How does a binder grip a surface that mixes greasy and aromatic side chains with charges and exposed backbone? It must cover the nonpolar parts without leaving polar groups stranded. That is the problem this site on a fungal 5-hydroxyisourate hydrolase poses for a nanobody. All structures and binding effects here are computed, not measured, and may be mistaken.

Target: MSQPSSASQRLETITAHMATTPAEKPPVTCHVLDTTIGRPASDIKCTLLQFPEGKLGIEATADELATGTTNQDGRVTSWSGEKLKLQDGAVYKIRFEVEEYFKRSGQETFFPFVEITFRVRSTQEHYHVPLLLAGWSYSTYRGS

Starting nanobody: EVQLVESGGGLVQAGGSLRLSCVASGITIKNHILAWYRQPPGNERDWVATIALSLTFYADSVKGRFTVSRDNAKNTLYLQMNSLEPEDTATYYCWDYDELIWGQGTLVTVSS

Predicted starting complex, target first:
Amino acid sequence: MSQPSSASQRLETITAHMATTPAEKPPVTCHVLDTTIGRPASDIKCTLLQFPEGKLGIEATADELATGTTNQDGRVTSWSGEKLKLQDGAVYKIRFEVEEYFKRSGQETFFPFVEITFRVRSTQEHYHVPLLLAGWSYSTYRGS
Amino acid sequence: EVQLVESGGGLVQAGGSLRLSCVASGITIKNHILAWYRQPPGNERDWVATIALSLTFYADSVKGRFTVSRDNAKNTLYLQMNSLEPEDTATYYCWDYDELIWGQGTLVTVSS
């Protein structure tokens, strides 16, 4: 009798992804692709933060709203705490705890963490924040 | 209606080549992370290749033989498959990682 294999794990990942898509999408999602191997980066802790209204100067600080962790597809699809409510025109950032991810895989990184700051122009839109991550470089983009 | 539709599969002799296409409709795939997977007969889906911005990534079993690319003007993802082997026989699926959408698949059969 065969034991679990890579093929079985991949099907379960695909099936779990399809089956676990939330019925109610949060207004912000993100994902992390590990560009050293071209695969999703799982189990990365992420924090969503909000900047105070009108305070974006160099000394501005953002307040924590919620936390999440990337799943097997490298995606945060749910956040801690109460249901998120975003504000039109407000500025947010996501902090990705990438150092521990690389440490687990025996890799080095230049980055103690990565942050991506973005503005929500309309709360009627969904905001997806992708991170293309390597040990010493990263990129992001707006998908839509 | 958002759809991904693969085409270009067929029967090919070992050592031959095929180019698969995945045409997206209802969305623009520019900047999206896109991938090809394949499901050999009687087995699970296996990752084949990913394209993210200008970066491309490949499973070890296909490196040097397969090339993933996209044409944003045609809203199409491609997989160029060269030096095909019987173990490449599978249904090939495209996947839009940003939208969480699969295509319907296109069958590739490689004969010895």
């Amino acid at each position: 009798m065969s034991q679990p294999s890579s093929a079985s794990q991949r099907l379960e990942t695909i099936t779990a992804h399809m089956a676990t898509t939330p019925a109610e999408k949060p207004p912000v999602t993100c994902h992390v692709l590990d560009t050293t191997i071209g695969r999703p980066a799982s189990d990365i802790k992420c924090t969503l933060l909000q900047f105070p209204e009108g305070k974006l100067g160099i000394e501005a600080t953002a307040d924590e709203l919620a936390t999440g962790t990337t799943n097997q597809d490298g995606r945060v699809t749910s956040w801690s705490g109460e249901k998120l409510k975003l504000q039109d025109g407000a500025v947010y950032k996501i902090r990705f705890e990438v150092e521990e991810y690389f440490k687990r895989s025996g890799q080095e990184t230049f980055f103690p963490f990565v942050e991506i700051t973005f503005r929500v122009r309309s709360t009627q839109e969904h905001y997806h924040v992708p991170l293309l991550l390597a040990g010493w470089s990263y990129s992001t983009y707006r998908g839509s | 209606e958002v759809q991904l539709v693969e085409s270009g599969g067929g029967l090919v002799q070992a050592g031959g080549s095929l180019r698969l296409s995945c045409v997206a409709s209802g969305i623009t795939i520019k900047n999206h992370i896109l991938a090809w997977y394949r499901q050999p007969p009687g087995n699970e889906r296996d990752w084949v290749a990913t394209i993210a911005l200008s970066l491309t990534f490949y499973a070890d079993s296909v490196k040097g033989r397969f090339t993933v690319s996209r044409d944003n003007a045609k809203n199409t993802l491609y997989l160029q498959m060269n030096s095909l082997e019987p173990e490449d026989t599978a249904t090939y699926y495209c996947w839009d990682y940003d939208e969480l959408i699969w295509g319907q698949g296109t069958l590739v059969t490689v004969s010895s």

Numbering is sequential along each chain, not by an antibody scheme. Each variant mutates the template, the best binder up to that point, and is compared with it.

## Variant 1

Problem: Does Ser54→Gly in CDR2 reduce the binder's predicted affinity?

Solution: No, it leaves it about as is. Neither residue makes lasting contact with the target, so the lost side chain probably contributes little. Ser54 stays.

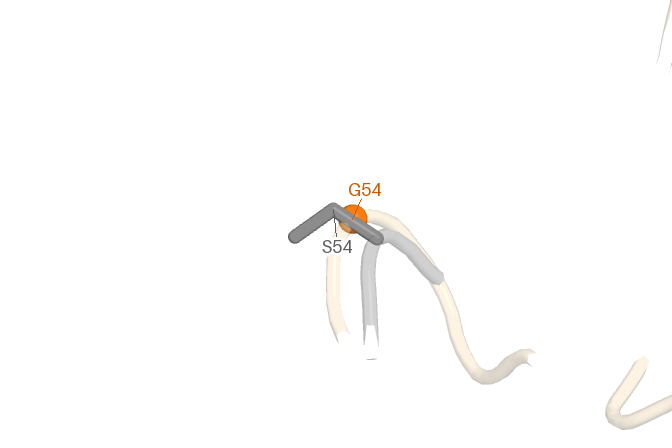
Ser54→Gly, with no target residue near enough to draw; close-ups show old side chains gray, new ones orange and target residues blue. In every panel, a dashed line is a polar contact in that particular model; only those that persist from model to model count as bonds in the text.

## Variant 2

Problem: Is Tyr97→Gln in CDR3 predicted to hurt or help binding?

Solution: Neither. The pose shifts, and glutamine gives up the ring's packing against target Pro40 and Asp73. It still touches target His31 and keeps the hydrogen bonds to target Arg75 and the Asp73 backbone, which may be enough. Tyr97 stays.

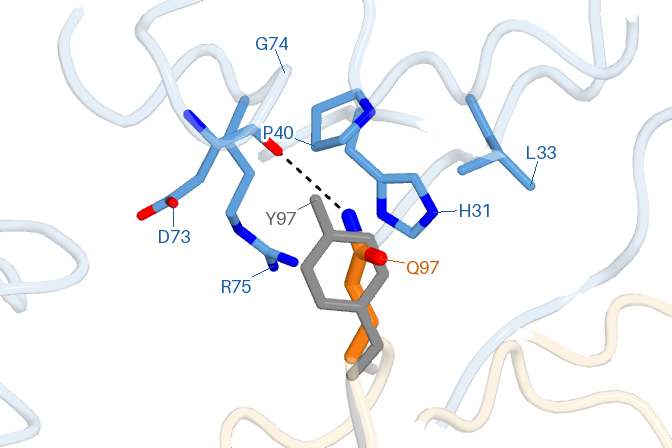
Tyr97→Gln with target His31, Pro40, Asp73 and Arg75.

## Variant 3

Problem: Does His32→Arg in CDR1 undermine what the template does well?

Solution: No, it keeps pace in the prediction. Histidine hydrogen-bonds to the backbone of target Gly143, whereas arginine only grazes target Tyr141. In the shifted pose, binder Tyr37 gains a hydrogen bond to the target Gly38 backbone, perhaps compensating. His32 stays.

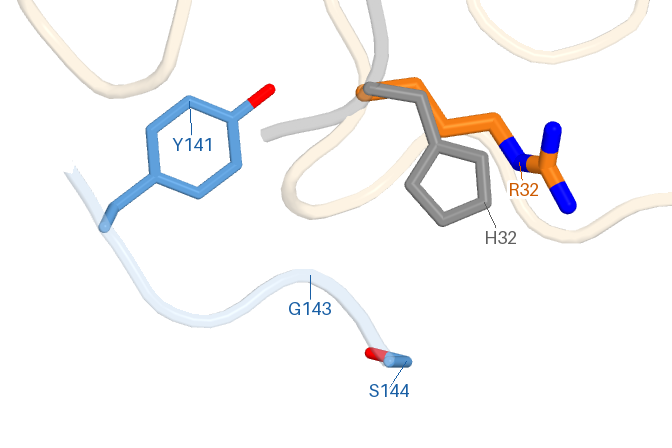
His32→Arg with target Tyr141, Gly143 and Ser144.

## Variant 4

Problem: Does Phe57→Tyr in CDR2 lower the modelled affinity?

Solution: No, it raises it greatly. The pose shifts: the ring keeps target Thr35 but trades Ile37 and Gly38 for Leu132. Binder Tyr37 bonds to the target Gly38 backbone, and binder Ala52 meets target Tyr141. The added hydroxyl has no evident partner, so the gain may come from this reseating. Tyr57 enters the template.

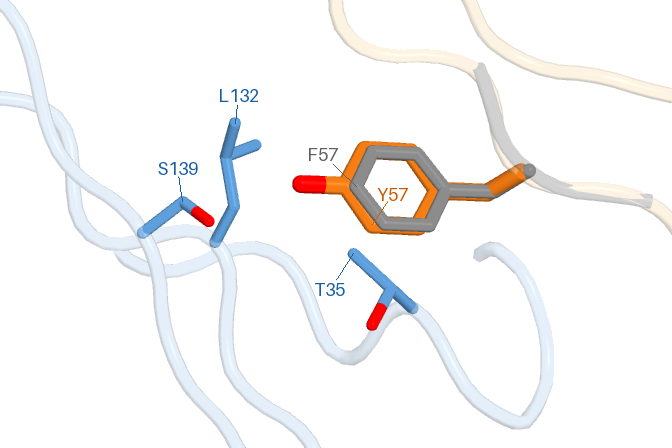
Phe57→Tyr with target Thr35, Leu132 and Ser139, the old binder laid onto the new pose.

## Variant 5

Problem: Should Tyr57→Leu be expected to hurt or help binding?

Solution: It hurts badly in the prediction, and no reliable bound arrangement emerges. Leucine is greasy but shorter, and probably cannot replace a flat ring against target Thr35 and Leu132. Tyr57 stays.

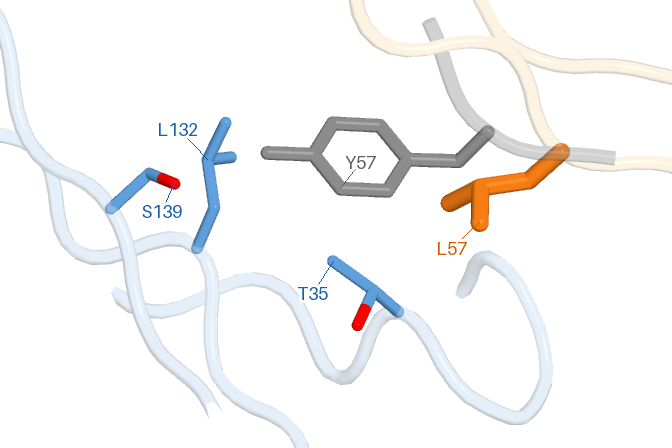
Tyr57→Leu with target Thr35, Leu132 and Ser139.

## Variant 6

Problem: Does Tyr97→Arg undermine the template's predicted hold?

Solution: Yes, severely, leaving the binder's placement uncertain. Tyrosine lies against target His31, Pro40 and Asp73. Since neutral glutamine is tolerated in the starting design, the trouble may be a long, positive side chain near target Arg75. The mutation is dropped.

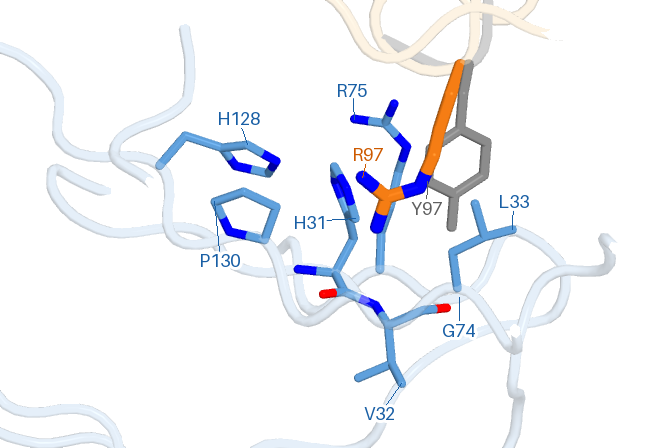
Tyr97→Arg laid onto the template's pose, with target His31, Leu33 and Arg75.

## Variant 7

Problem: Does Asn31→Asp in CDR1 reduce the computed affinity?

Solution: No, it raises it. The residue keeps its backbone hydrogen bond to target Tyr141 and adds bonds to the side chain and backbone of target Ser144. A carboxylate is a strong acceptor, which plausibly outweighs binder Tyr57 losing target Leu132. Asp31 enters the template.

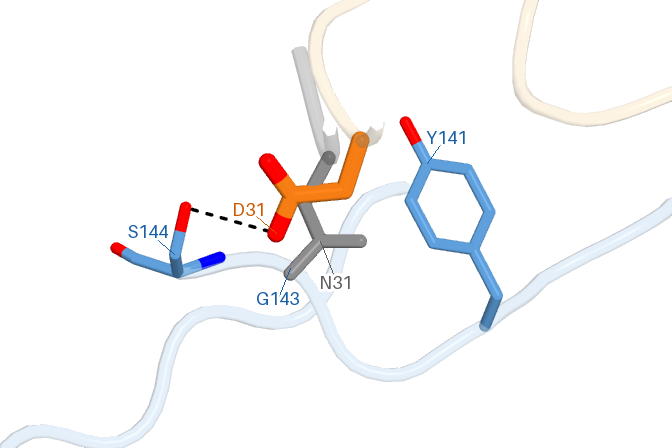
Asn31→Asp with target Tyr141, Gly143 and Ser144.

## Variant 8

Problem: Is Leu53→Phe/Tyr57→His/Tyr97→His predicted to hurt or help binding?

Solution: It hurts badly, and the complex cannot be placed with confidence. The mutations disturb CDR2 contacts with target Tyr141 and Thr35 and CDR3 contacts around target His31 all at once, so none can be singled out. All are dropped.

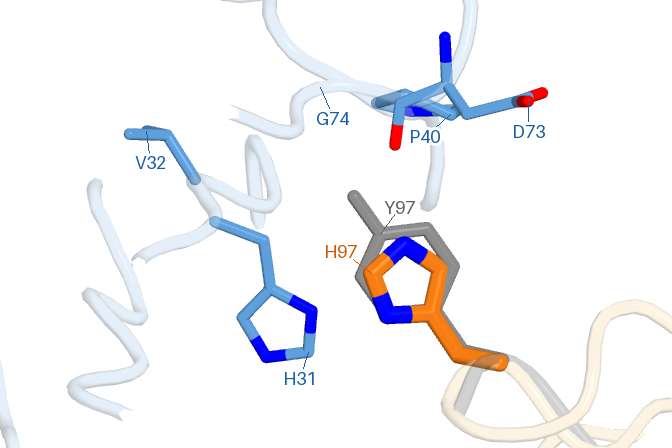
Tyr97→His laid onto the template's pose, with target His31, Pro40 and Asp73.

## Variant 9

Problem: Does His32→Ser/Tyr57→Phe/Tyr97→Phe undermine the template's modelled binding?

Solution: Yes, greatly. Ser32 loses histidine's faint contact with the target, while Phe57 still meets target Thr35. Phe97 packs well but, lacking a hydroxyl, forfeits hydrogen bonds to the backbone of target Val32 and Asp73. That loss and the reversal of Variant 4 are both plausible causes. The template stands.

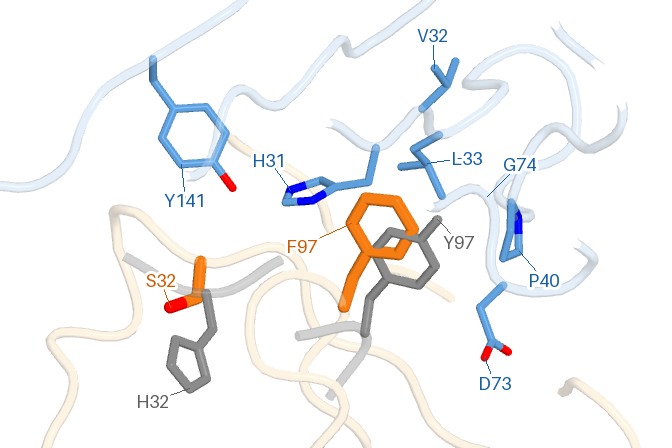
Tyr97→Phe/His32→Ser with target His31, Val32, Asp73 and Tyr141.

## Variant 10

Problem: Does Leu100→Lys in CDR3 reduce predicted affinity?

Solution: Yes, sharply. Lysine forms a salt bridge with target Asp73 but loses leucine's contact with target Arg75, which pairs with binder Asp98. Binder Asp31 loses bonds to target Tyr141 and Ser144, and binder Ile33 leaves target Leu132. Salt bridges cost desolvation and apparently do not repay these losses. Leu100 stays.

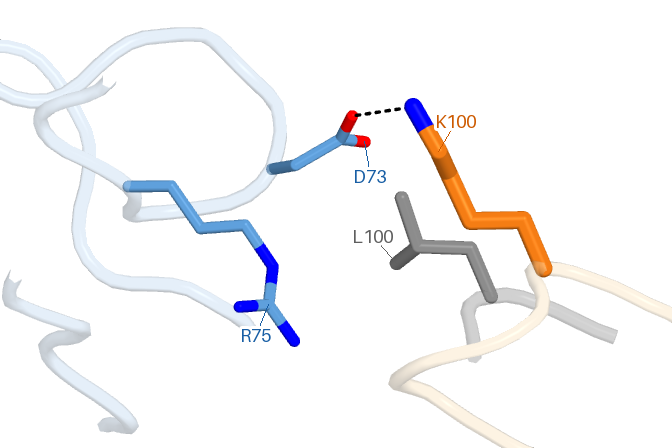
Leu100→Lys with target Asp73 and Arg75.

## Variant 11

Problem: Does His32→Lys/Tyr57→Phe/Tyr97→Phe hurt or help in the model?

Solution: It hurts badly. Lys32 only brushes target Tyr141, Phe57 touches target Thr35 and Leu132, and Phe97 again lacks the hydroxyl's bonds. The shared outcome with Variant 9 casts suspicion on the phenylalanines without separating them. The template stands.

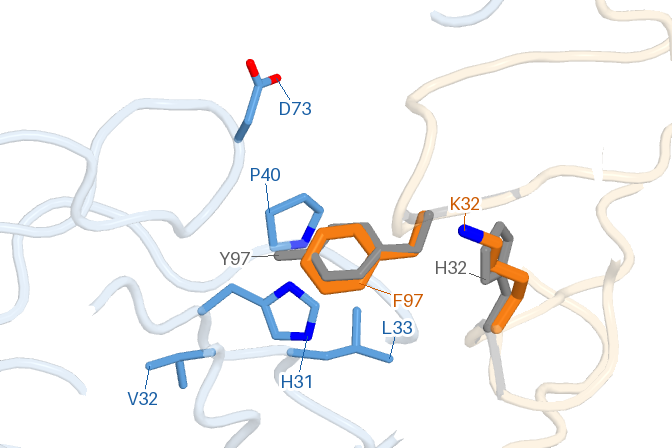
Tyr97→Phe/His32→Lys with target His31, Val32 and Asp73, the old binder laid onto the new pose.

## Variant 12

Problem: Does Leu53→His in CDR2 undermine the template's predicted binding?

Solution: Yes, severely. Both residues rest against target Tyr141, so the local contact explains little. Elsewhere, target Leu132 gains binder Tyr57 but loses binder Ile33, and binder Asp31 loses its bond to the target Ser144 backbone. The cost may lie in unsettling CDR1. Leu53 stays.

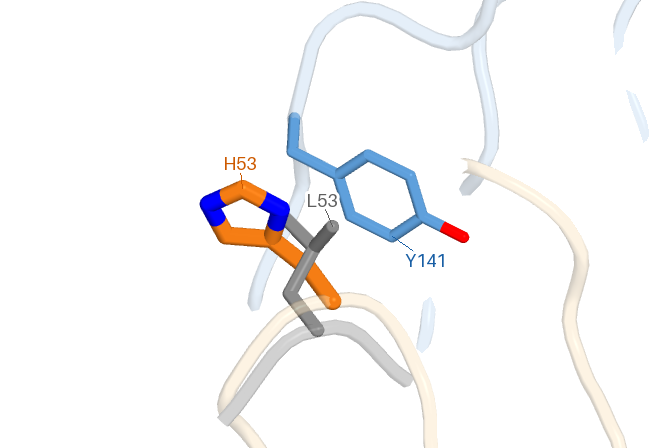
Leu53→His with target Tyr141.

## Variant 13

Problem: Does Thr50→Tyr/Tyr57→Phe/Tyr97→Leu lower the expected affinity?

Solution: Yes, greatly. In CDR2, Tyr50 spreads over target Leu33, Thr35 and Gly38, where threonine hardly reaches, and Phe57 keeps target Thr35. Leu97 touches target His31 and Leu33 but makes none of tyrosine's hydrogen bonds. Extra packing seems not to compensate, though no mutation is isolated. All are dropped.

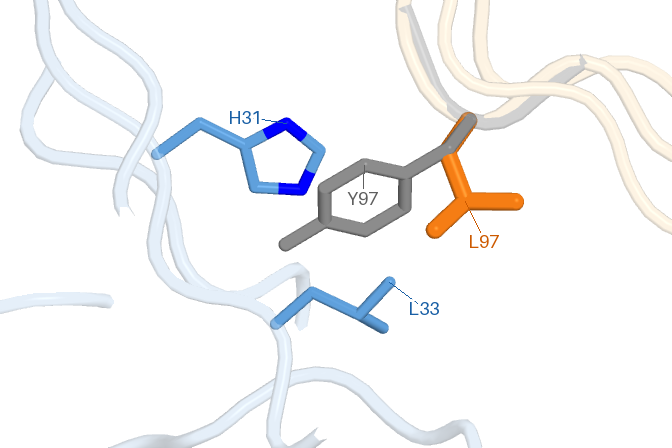
Tyr97→Leu with target His31 and Leu33, the old binder laid onto the new pose.

## Variant 14

Problem: Is Leu53→Ile predicted to hurt or help binding?

Solution: It hurts badly. Isoleucine still meets target Tyr141, but binder Ile33 again leaves target Leu132, binder Asp31 loses its bond to target Tyr141, and binder Tyr97 its bond to target Val32. As with histidine, a changed shape here may displace neighboring loops. Leu53 stays.

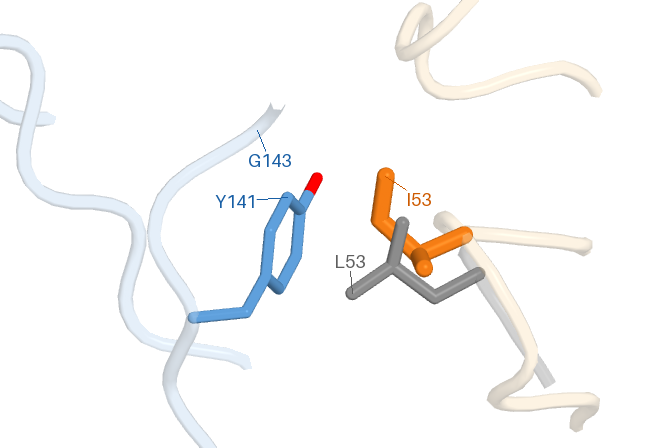
Leu53→Ile with target Tyr141 and Gly143.

## Variant 15

Problem: Does Ile33→Met/Leu53→His/Ser54→Thr undermine the template's modelled hold?

Solution: No, it builds on it. In CDR1, the longer, flexible Met33 keeps target His31 and Leu132 and reaches Pro130. His53 lies against target Tyr141, and Thr54 makes no lasting contact. Binder Leu55 and Tyr57 join in on target Leu132, although binder Asp31 loses some hydrogen bonds.

Since His53 alone is unfavorable, its companions must change the balance. Methionine may preserve the Leu132 packing that Ile33 loses in Variant 12, but it is not tested alone. All three enter the template.

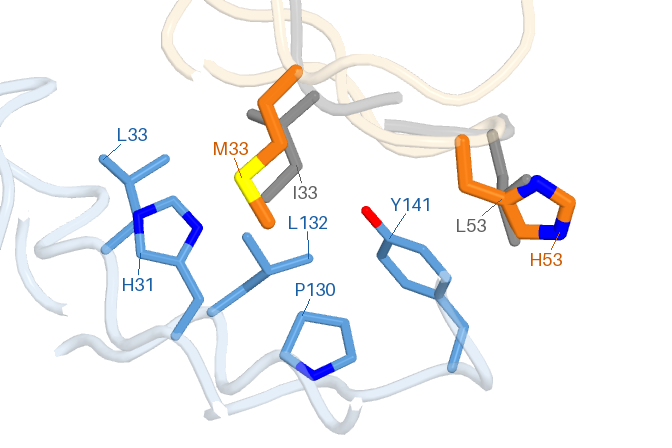
Ile33→Met/Leu53→His with target His31, Pro130, Leu132 and Tyr141.

## Variant 16

Problem: Does Tyr57→Arg reduce the binder's predicted affinity?

Solution: Yes, drastically, and no dependable pose remains. A flexible, charged side chain probably suits target Thr35 and Leu132 poorly compared with tyrosine's ring. Tyr57 stays.

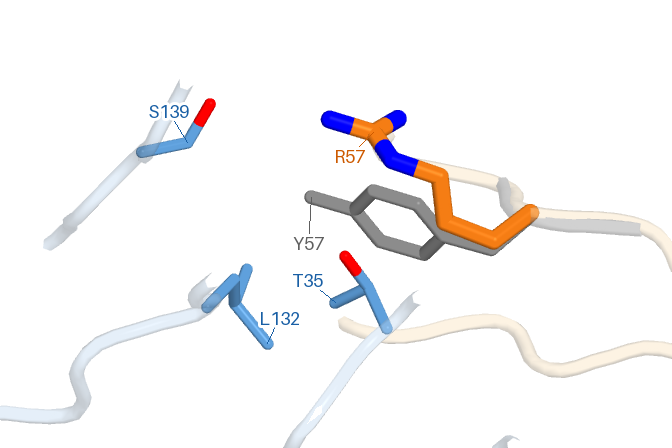
Tyr57→Arg laid onto the template's pose, with target Thr35, Leu132 and Ser139.

## What the target wants

The best design is Variant 15, carrying Asn31→Asp/Ile33→Met/Leu53→His/Ser54→Thr/Phe57→Tyr. It is predicted to bind far better than the start, with a confidently modelled interface.

Final nanobody: EVQLVESGGGLVQAGGSLRLSCVASGITIKDHMLAWYRQPPGNERDWVATIAHTLTYYADSVKGRFTVSRDNAKNTLYLQMNSLEPEDTATYYCWDYDELIWGQGTLVTVSS

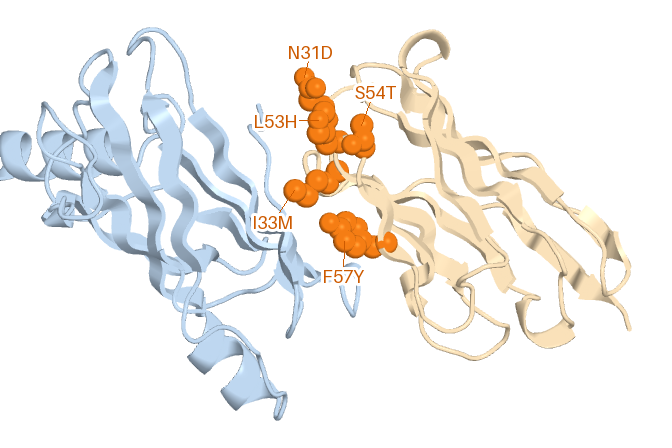
The final complex, target pale blue and binder pale orange, with mutated side chains as orange spheres.

The predictions favor close packing around target Leu132, supplied by binder Met33, Ala52, Leu55 and Tyr57, with tyrosine the preferred residue at 57. Binder position 53 covers target Tyr141, with leucine favored beside Ile33 and histidine working alongside Met33 and Thr54.

Around this core, they favor an acceptor, Asp31, facing target Ser144, and a neutral, hydrogen-bonding side chain at 97. In the final model, binder Tyr97 lies against target Leu33 and, like framework Tyr37, bonds to the target Gly38 backbone. Framework Trp47 covers target Thr36 to Gly38, binder Asp98 pairs with target Arg75, and binder Leu100 rests against target Asp73. Binder positions 32 and 54 appear more forgiving.

The predictions disfavor positive charges at binder positions 57, 97 and 100, leucine at 57, isolated swaps at 53, and combinations that remove the hydroxyls at both 57 and 97.